How does a protein grip a surface that is both oily and acidic? This site, on a RelE/ParE family toxin from Shinella, mixes hydrophobic side chains with aspartates and glutamates across helices and strands. A binder has to cover the former without stranding the charges of the latter.

The target: MGAFRFTESAETDVDTVISYTMATWGDAQADAYIGGLFHILELISENPSLGRARSELAEGLHSFPYREHLIFYLIHDDAILVVRVLAAKQGLKSSFFKR

The starting nanobody: QVQLQESGGGLVQAGGSLRLSCAASGNLKNDHIMGWYRQAPGKERELVASILYERNTYYADSVKGRFTISRDNAKNTVYLQMNSLKPEDTAVYYCAAMRLSDGRFAGAPPEDVDYWGQGTQVTVSS

Co-folded model of the target and the binder:
């Protein structure tokens, strides 16, 4: 069975997005965002090759779009490790993905 | 540090209802996964229900349709409404909290839990 976990950086990213969503659009939208995020992560964990390889940013890194963000993750066996959740329009640097 | 305190356990006849409450204190974040586990005598502690934020819920098969987990983030409180209780629901019920980084939402085993409550006894008589 596929599994996913978050690094501390990814957890902080998610917390930031949830707080912004709640403050801007309210609790119902925050619930919808995090529920959808977990659904997408379940799908990715079942087939981790669904994301785009992002070797230019870090070895083994993949990305997958979700709403206004990109989910960045590493693959190990059938599990994924979510390393960042960043705004899709944000400029990307390799330093964002160091552990 | 998060501290969890359960209440609402007791003795109830089969077919009856109970509502458990878990008050959280300390630095609990809205993105913590909260849950209820139970342990019957001589058995291992097992997940009953978990909740992420206010509406994303998971239930063990044995309680689906009978138990409802809910969360009031403003009061830092998690509830377990238990309906149609059966003698096999007899156990000590534990409130639990875990960080996203330390656990998974559905089917989290007890070793993924970061914080436990002291437990509250639920006894269902036939």
């Amino acid at each position: 069975m596929g599994a996913f976990r978050f690094t501390e950086s990814a957890e902080t990213d998610v917390d930031t997005v949830i707080s912004y969503t709640m403050a801007t659009w309210g609790d119902a939208q925050a619930d919808a965002y995090i529920g959808g995020l977990f659904h997408i992560l379940e799908l990715i964990s079942e087939n981790p090759s669904l994301g785009r390889a992002r070797s230019e940013l870090a070895e083994g890194l993949h990305s997958f779009p979700y709403r206004e963000h990109l989910i960045f993750y590493l693959i190990h066996d059938d599990a994924i490790l979510v390393v960042r959740v960043l705004a899709a329009k944000q400029g990307l640097k390799s330093s964002f993905f160091k552990r | 540090q998060v501290q969890l305190q359960e209440s609402g356990g007791g003795l109830v006849q089969a077919g009856g209802s109970l509502r458990l409450s878990c008050a959280a204190s300390g630095n609990l974040k809205n993105d913590h996964i909260m849950g209820w586990y139970r342990q019957a005598p001589g058995k291992e502690r097992e997940l009953v229900a978990s909740i992420l934020y206010e509406r994303n819920t998971y239930y063990a098969d044995s309680v689906k349709g009978r138990f409802t987990i809910s969360r009031d983030n403003a009061k830092n409180t998690v509830y377990l409404q238990m309906n149609s209780l059966k003698p096999e629901d007899t156990a000590v019920y534990y409130c639990a909290a875990m960080r996203l980084s330390d656990g998974r939402f559905a089917g989290a085993p007890p070793e993924d839990v970061d914080y436990w409550g002291q437990g509250t006894q639920v006894t269902v008589s036939s």

Residues are numbered sequentially along each chain, without an antibody numbering scheme. All structures and binding effects here are computed, and none has been tested experimentally. Each mutant is built on the best design so far and compared with it, and its swaps, always in the nanobody, are dropped unless they take the lead.

## Positions 52, 55 and 100

What does L52M+R55L+L100A do? Predicted affinity decreases. In CDR2, L52 lies against target I34 and F38, and R55 forms a salt bridge with target D31. In CDR3, L100 touches target E11, V14 and F38. The mutant cannot be placed reliably, so lost charge and lost bulk are both suspects.

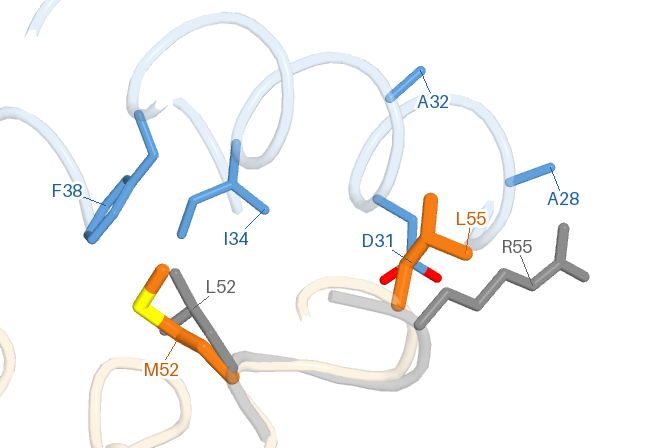
R55L and L52M, overlaid on the earlier pose near target D31, I34 and F38, with old side chains gray, new ones orange and the target blue. Dashes in these pictures mark polar contacts in a single prediction; the text counts only contacts that most of the models share.

## Valine at 55

How does R55V fare alone? It lowers predicted affinity and leaves the binding geometry uncertain. Valine cannot replace arginine's salt bridge to target D31, which probably leaves that acid short of a partner.

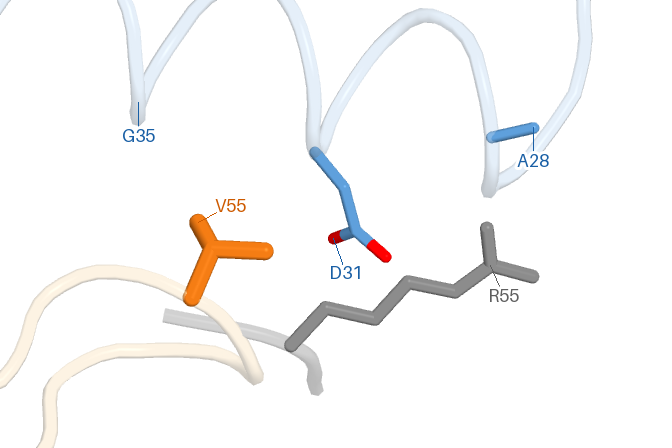
R55V beside target A28, D31 and G35.

## Moving charges around

What about Y53K+R55N+S101R? Predicted affinity falls, and no dependable pose emerges. The swaps remove the ring against target I18 and A30, the salt bridge to target D31, and the hydroxyl bonded to target E11. Adding positive charge near an acidic surface is apparently not enough.

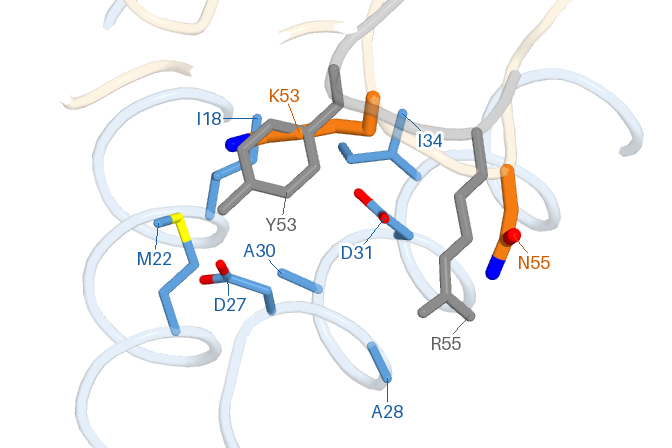
Y53K and R55N near target I18, D27 and D31.

## Tyrosine at 56

What happens with N56Y? The model predicts a decrease in affinity. N56 only grazes target D31, I34 and G35, and the mutant has no trustworthy pose, so the contacts leave this result unexplained.

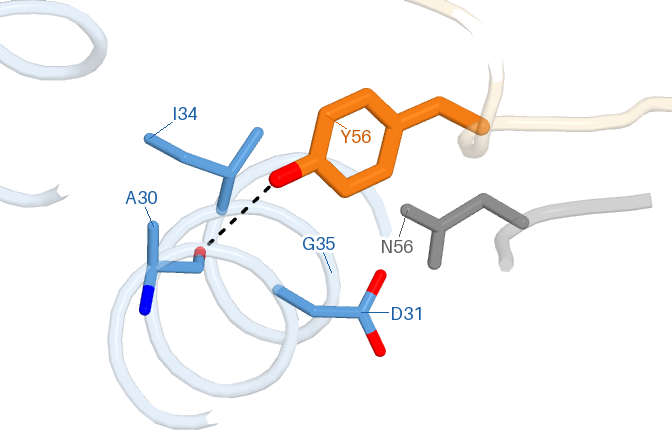
N56Y near target D31, I34 and G35.

## Positions 54, 55 and 104

Where does E54R+R55V+R104V lead? Predicted affinity increases, making this the best design so far. E54 sat close to the like charges of target D27 and D31, whereas R54 forms salt bridges with them. V55 settles against target G35. In CDR3, V104 touches target A3 and R5, ending an arginine-to-arginine encounter.

R55V was unfavorable alone, so R54 plausibly takes over its pairing with the acid, though either relieved repulsion could contribute.

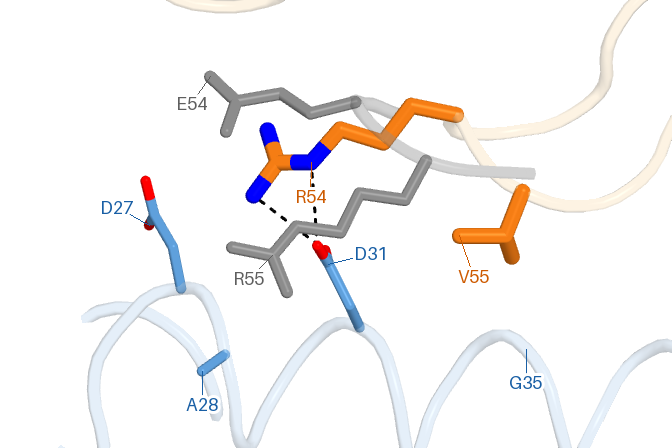
E54R and R55V beside target D27, D31 and G35.

## Along CDR3

How does S101Y+V104R+F105V compare? Predicted affinity drops sharply, with no clear pose. The mutant replaces the serine bonded to target E11, restores a positive charge near target R5, and removes the ring touching target F4. Any of these could be costly.

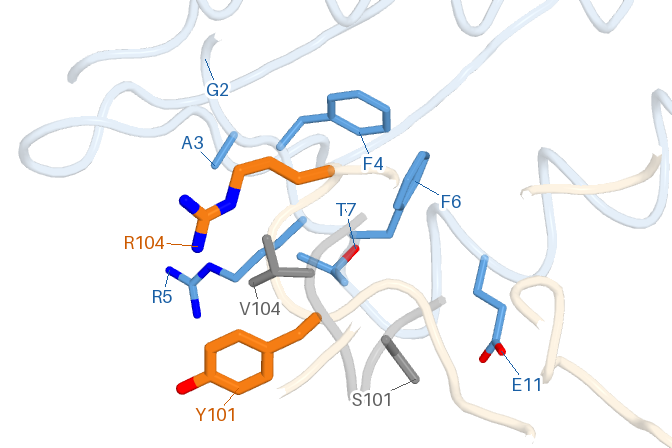
S101Y and V104R, overlaid on the earlier pose near target R5, F6 and E11.

## A swap in each loop

What follows from D31R+R54K+S101I? A large decrease in predicted affinity. Reversing the nanobody's D31, in CDR1, looks attractive because it lies near target E11 and D15. But isoleucine cannot copy the hydrogen bond of S101, and lysine offers fewer bonding directions than arginine. With the pose unresolved, the cause stays open.

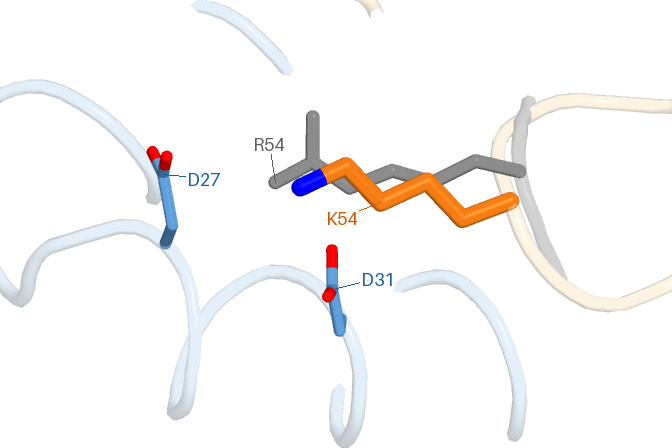
R54K, overlaid on the earlier pose beside target D27 and D31.

## Leucine at 54

What does R54L do alone? Predicted affinity decreases, and the placement becomes unreliable. Leucine cannot form salt bridges with target D27 and D31, which suggests that arginine contributes more than the absence of a negative charge.

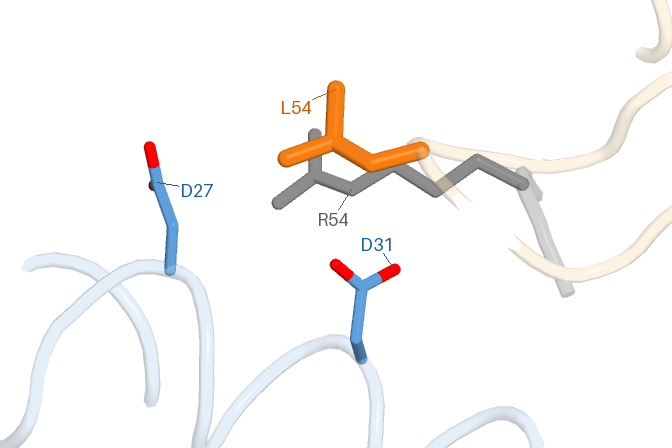
R54L facing target D27 and D31.

## Asparagine at 105

How does F105N change things? Predicted affinity rises, and the swap is kept. Phenylalanine simply rested against target F4. Asparagine retains that contact, touches target A3 and hydrogen-bonds to the backbone of target G2 and F4, while its own backbone also bonds to F4. An exposed strand edge offers peptide groups that an amide can satisfy, a likely source of the gain. Elsewhere, the nanobody's Y58 picks up a hydrogen bond to target E42.

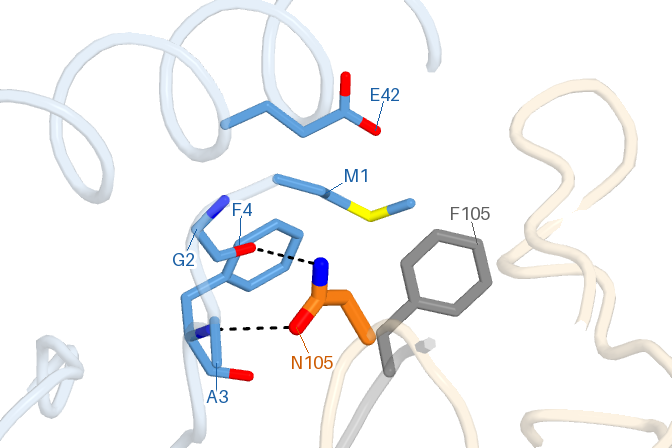
F105N beside target G2, A3 and F4.

## Methionine at 105

And N105M? Predicted affinity decreases steeply. Methionine only brushes target F4, and the backbone hydrogen bonds disappear, as does a salt bridge from the nanobody's K29 to target D15. Like the comparison with phenylalanine, this points to hydrogen bonding as more valuable here than hydrophobic bulk.

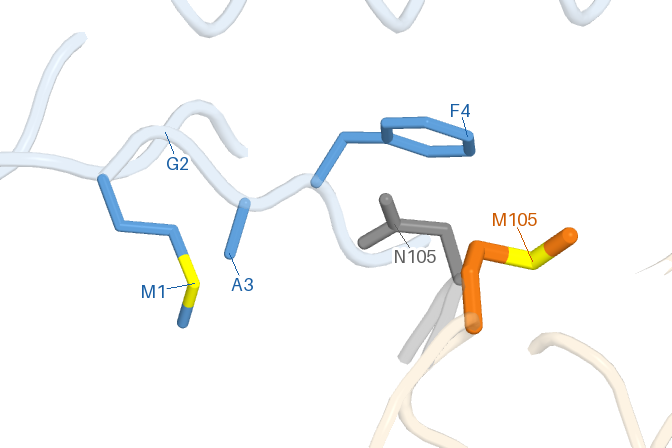
N105M near target G2, A3 and F4.

## Isoleucine at 28

What is the effect of L28I in CDR1? Predicted affinity is essentially unchanged, so leucine stays. Neither side chain keeps in contact with the target, which fits an exchange of similar residues making little difference.

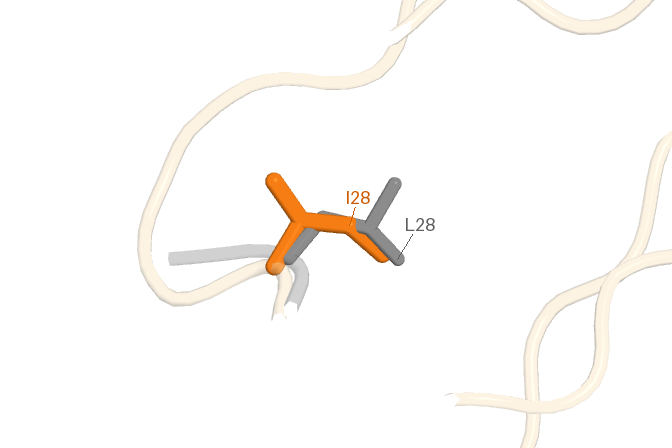
L28I, with no target residue close enough to draw.

## Positions 56, 58 and 99

What comes of N56G+Y58Q+R99Q? Predicted affinity falls a long way, and the model cannot settle on a pose. By now N56 bonds to the backbone of target G35 and touches F38, Y58 bonds to target E42, and R99 forms a salt bridge with target E11. All are disturbed together, so their costs cannot be separated.

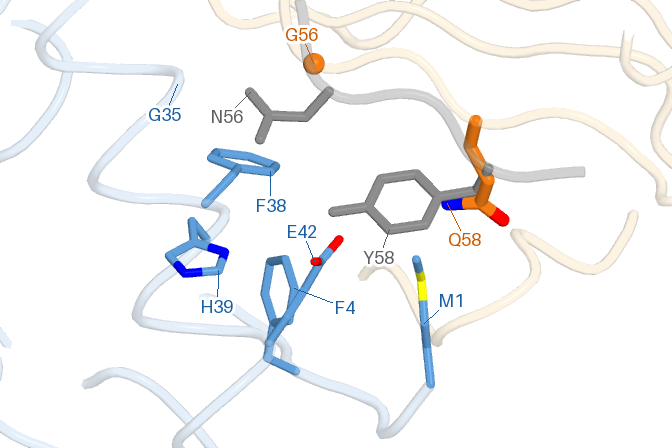
N56G and Y58Q near target G35, F38 and E42.

## Positions 32, 52 and 56

How does H32S+L52V+N56Y turn out? Predicted affinity increases greatly, and this becomes the best design so far. Position 32 has no lasting target contact before or after. V52 keeps touching target F38 but gives up F4. Y56 lies against target F4, F38 and E42 and hydrogen-bonds to E42, while Y58 loses its bond there. The nanobody's N30 also gains contacts with target D15 and I18.

N56Y was unfavorable in the starting design, so context matters. The smaller valine may make room for the ring, or earlier swaps may have repositioned the loop.

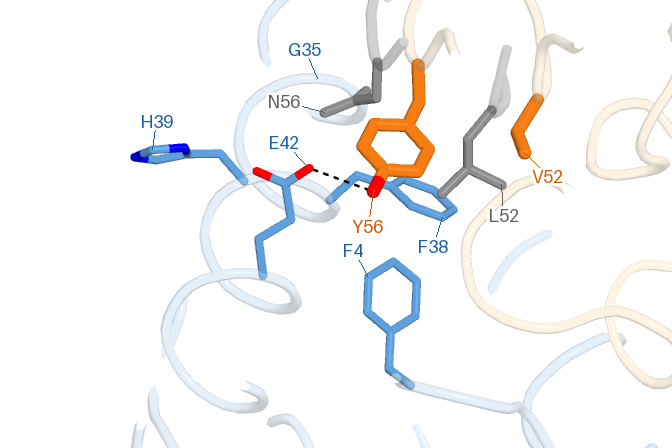
N56Y and L52V beside target F4, F38 and E42.

## Tryptophan at 101

What does S101W bring? A decrease in predicted affinity. Tryptophan keeps serine's contacts with target E8 and E11 and reaches F6, but the hydrogen bond to E11 goes. The nanobody's R99 also loses close packing with those glutamates, suggesting that the ring crowds a polar spot.

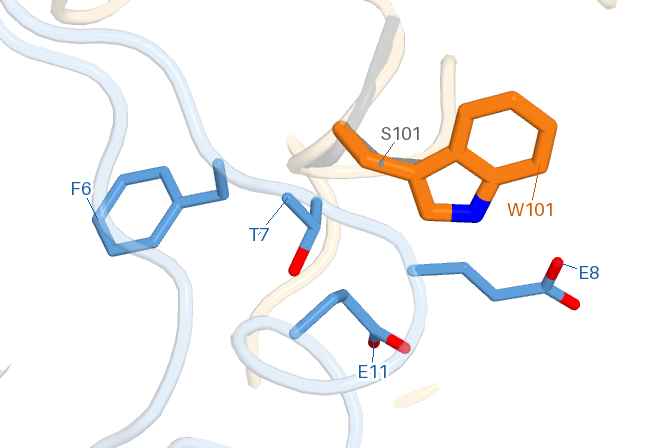
S101W beside target F6, E8 and E11.

## Positions 29, 56 and 103

What about K29S+Y56D+G103I? Predicted affinity is far lower, and the pose is uncertain. K29 had touched target E11 and D15 and bonded to T12, while G103 only skimmed target R5. Aspartate at 56 would remove the ring from target F4 and F38 and bring like charge toward E42, a plausible part of the loss.

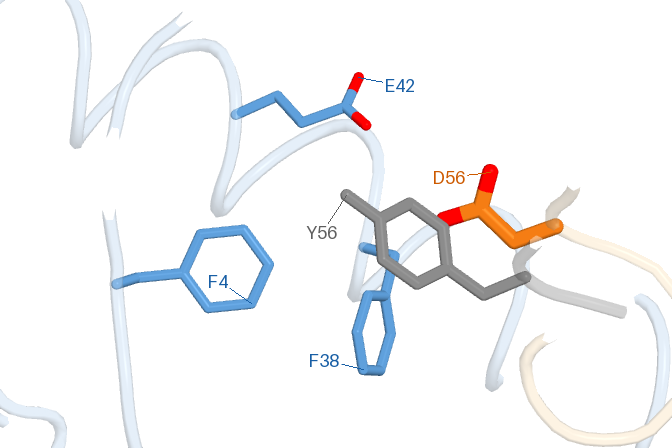
Y56D near target F4, F38 and E42.

## Histidine and aspartates

How does R54H+S101D+G103D perform? It sharply decreases predicted affinity, leaving no reliable pose. Histidine is shorter than arginine and mostly neutral, so probably a poor partner for target D27 and D31. D101 would face the like charges of target E8 and E11, and any attraction between D103 and target R5 apparently fails to compensate.

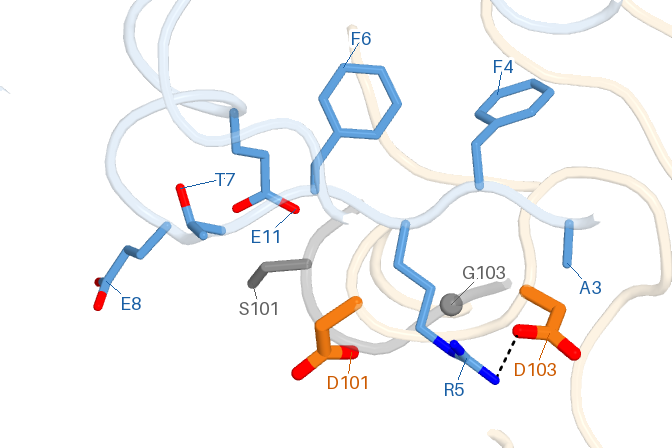
S101D and G103D near target R5, E8 and E11.

## Leucine at 56

What does Y56L do by itself? Predicted affinity drops heavily. Leucine still touches target F38 but loses F4 and E42, including the hydrogen bond. In this setting, tyrosine's reach and hydroxyl seem to supply something that hydrophobicity alone cannot.

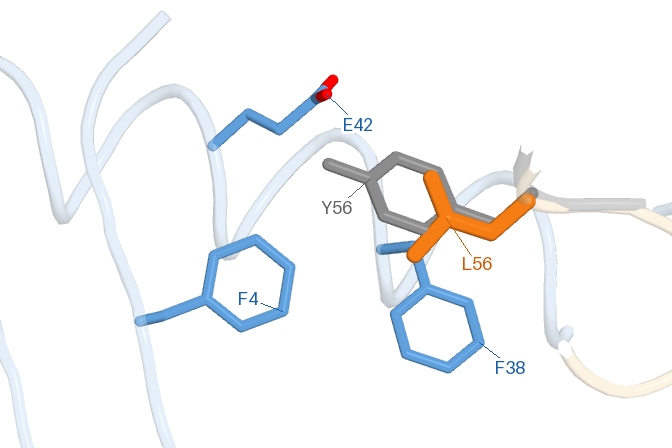
Y56L beside target F4, F38 and E42.

## Arginine at 53

Where does Y53R leave the design? With a large decrease in predicted affinity. Arginine forms salt bridges with target D27 and D31 and still touches I34, but gives up tyrosine's contacts with target I18 and M22. The nanobody's N30 also loses target D15 and I18. R54 already pairs with those aspartates, so extra charge probably cannot repay the lost hydrophobic cover.

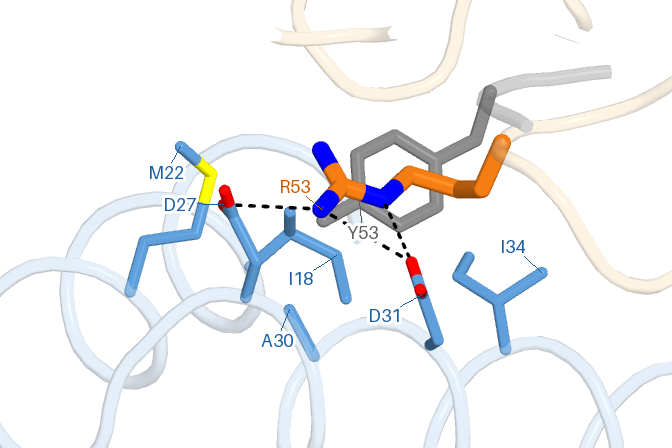
Y53R near target I18, M22, D27 and D31.

## Positions 54, 56 and 105

What happens with R54I+Y56N+N105S? Predicted affinity decreases markedly, and the mutant has no well-defined placement. It removes the charge facing target D27 and D31, the ring against target F4 and F38, and the amide bonded to the target's backbone. Other swaps at each position were costly alone, so the damage may be shared.

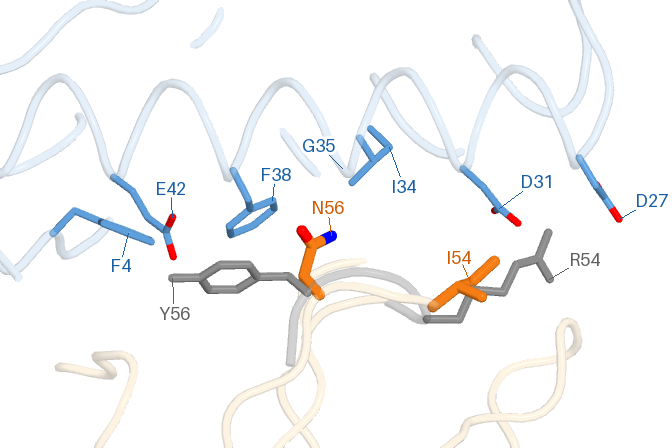
Y56N and R54I, overlaid on the earlier pose near target D27, D31, F38 and E42.

## What this target wants

The best design overall carries H32S+L52V+E54R+R55V+N56Y+R104V+F105N. Its predicted affinity is far higher than the starting nanobody's, and its interface is modeled with confidence.

Its sequence: QVQLQESGGGLVQAGGSLRLSCAASGNLKNDSIMGWYRQAPGKERELVASIVYRVYTYYADSVKGRFTISRDNAKNTVYLQMNSLKPEDTAVYYCAAMRLSDGVNAGAPPEDVDYWGQGTQVTVSS

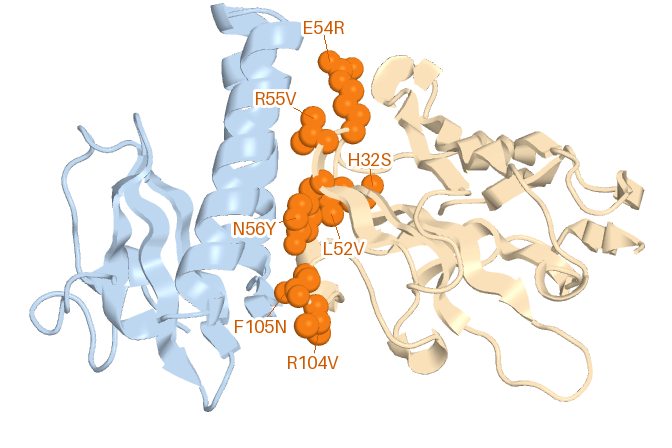
The final complex, with the target pale blue, the nanobody pale orange and the changed side chains as orange spheres.

The predictions favor arginine at nanobody position 54 facing target D27 and D31, and asparagine at 105 bonding to the backbone of target G2 and F4. They favor tyrosines where oily and acidic residues meet: at 53, against target I18, M22, I34 and D31, and, in the final context, at 56, against target F4, F38 and E42. Position 101 appears to suit a small hydrogen-bond donor beside target E11.

The nanobody's R99 pairs with target E8 and E11, L100 covers target F6, V14 and F38, and valines fit at 52, 55 and 104, though no single swap establishes a benefit for these.

The models argue against like charges facing each other, hydrophobic replacements for well-placed polar groups, and trading a well-seated ring for more salt bridges. They also favor judging swaps in context, since R55V and N56Y each lower predicted affinity in the starting nanobody, yet both belong to the best design.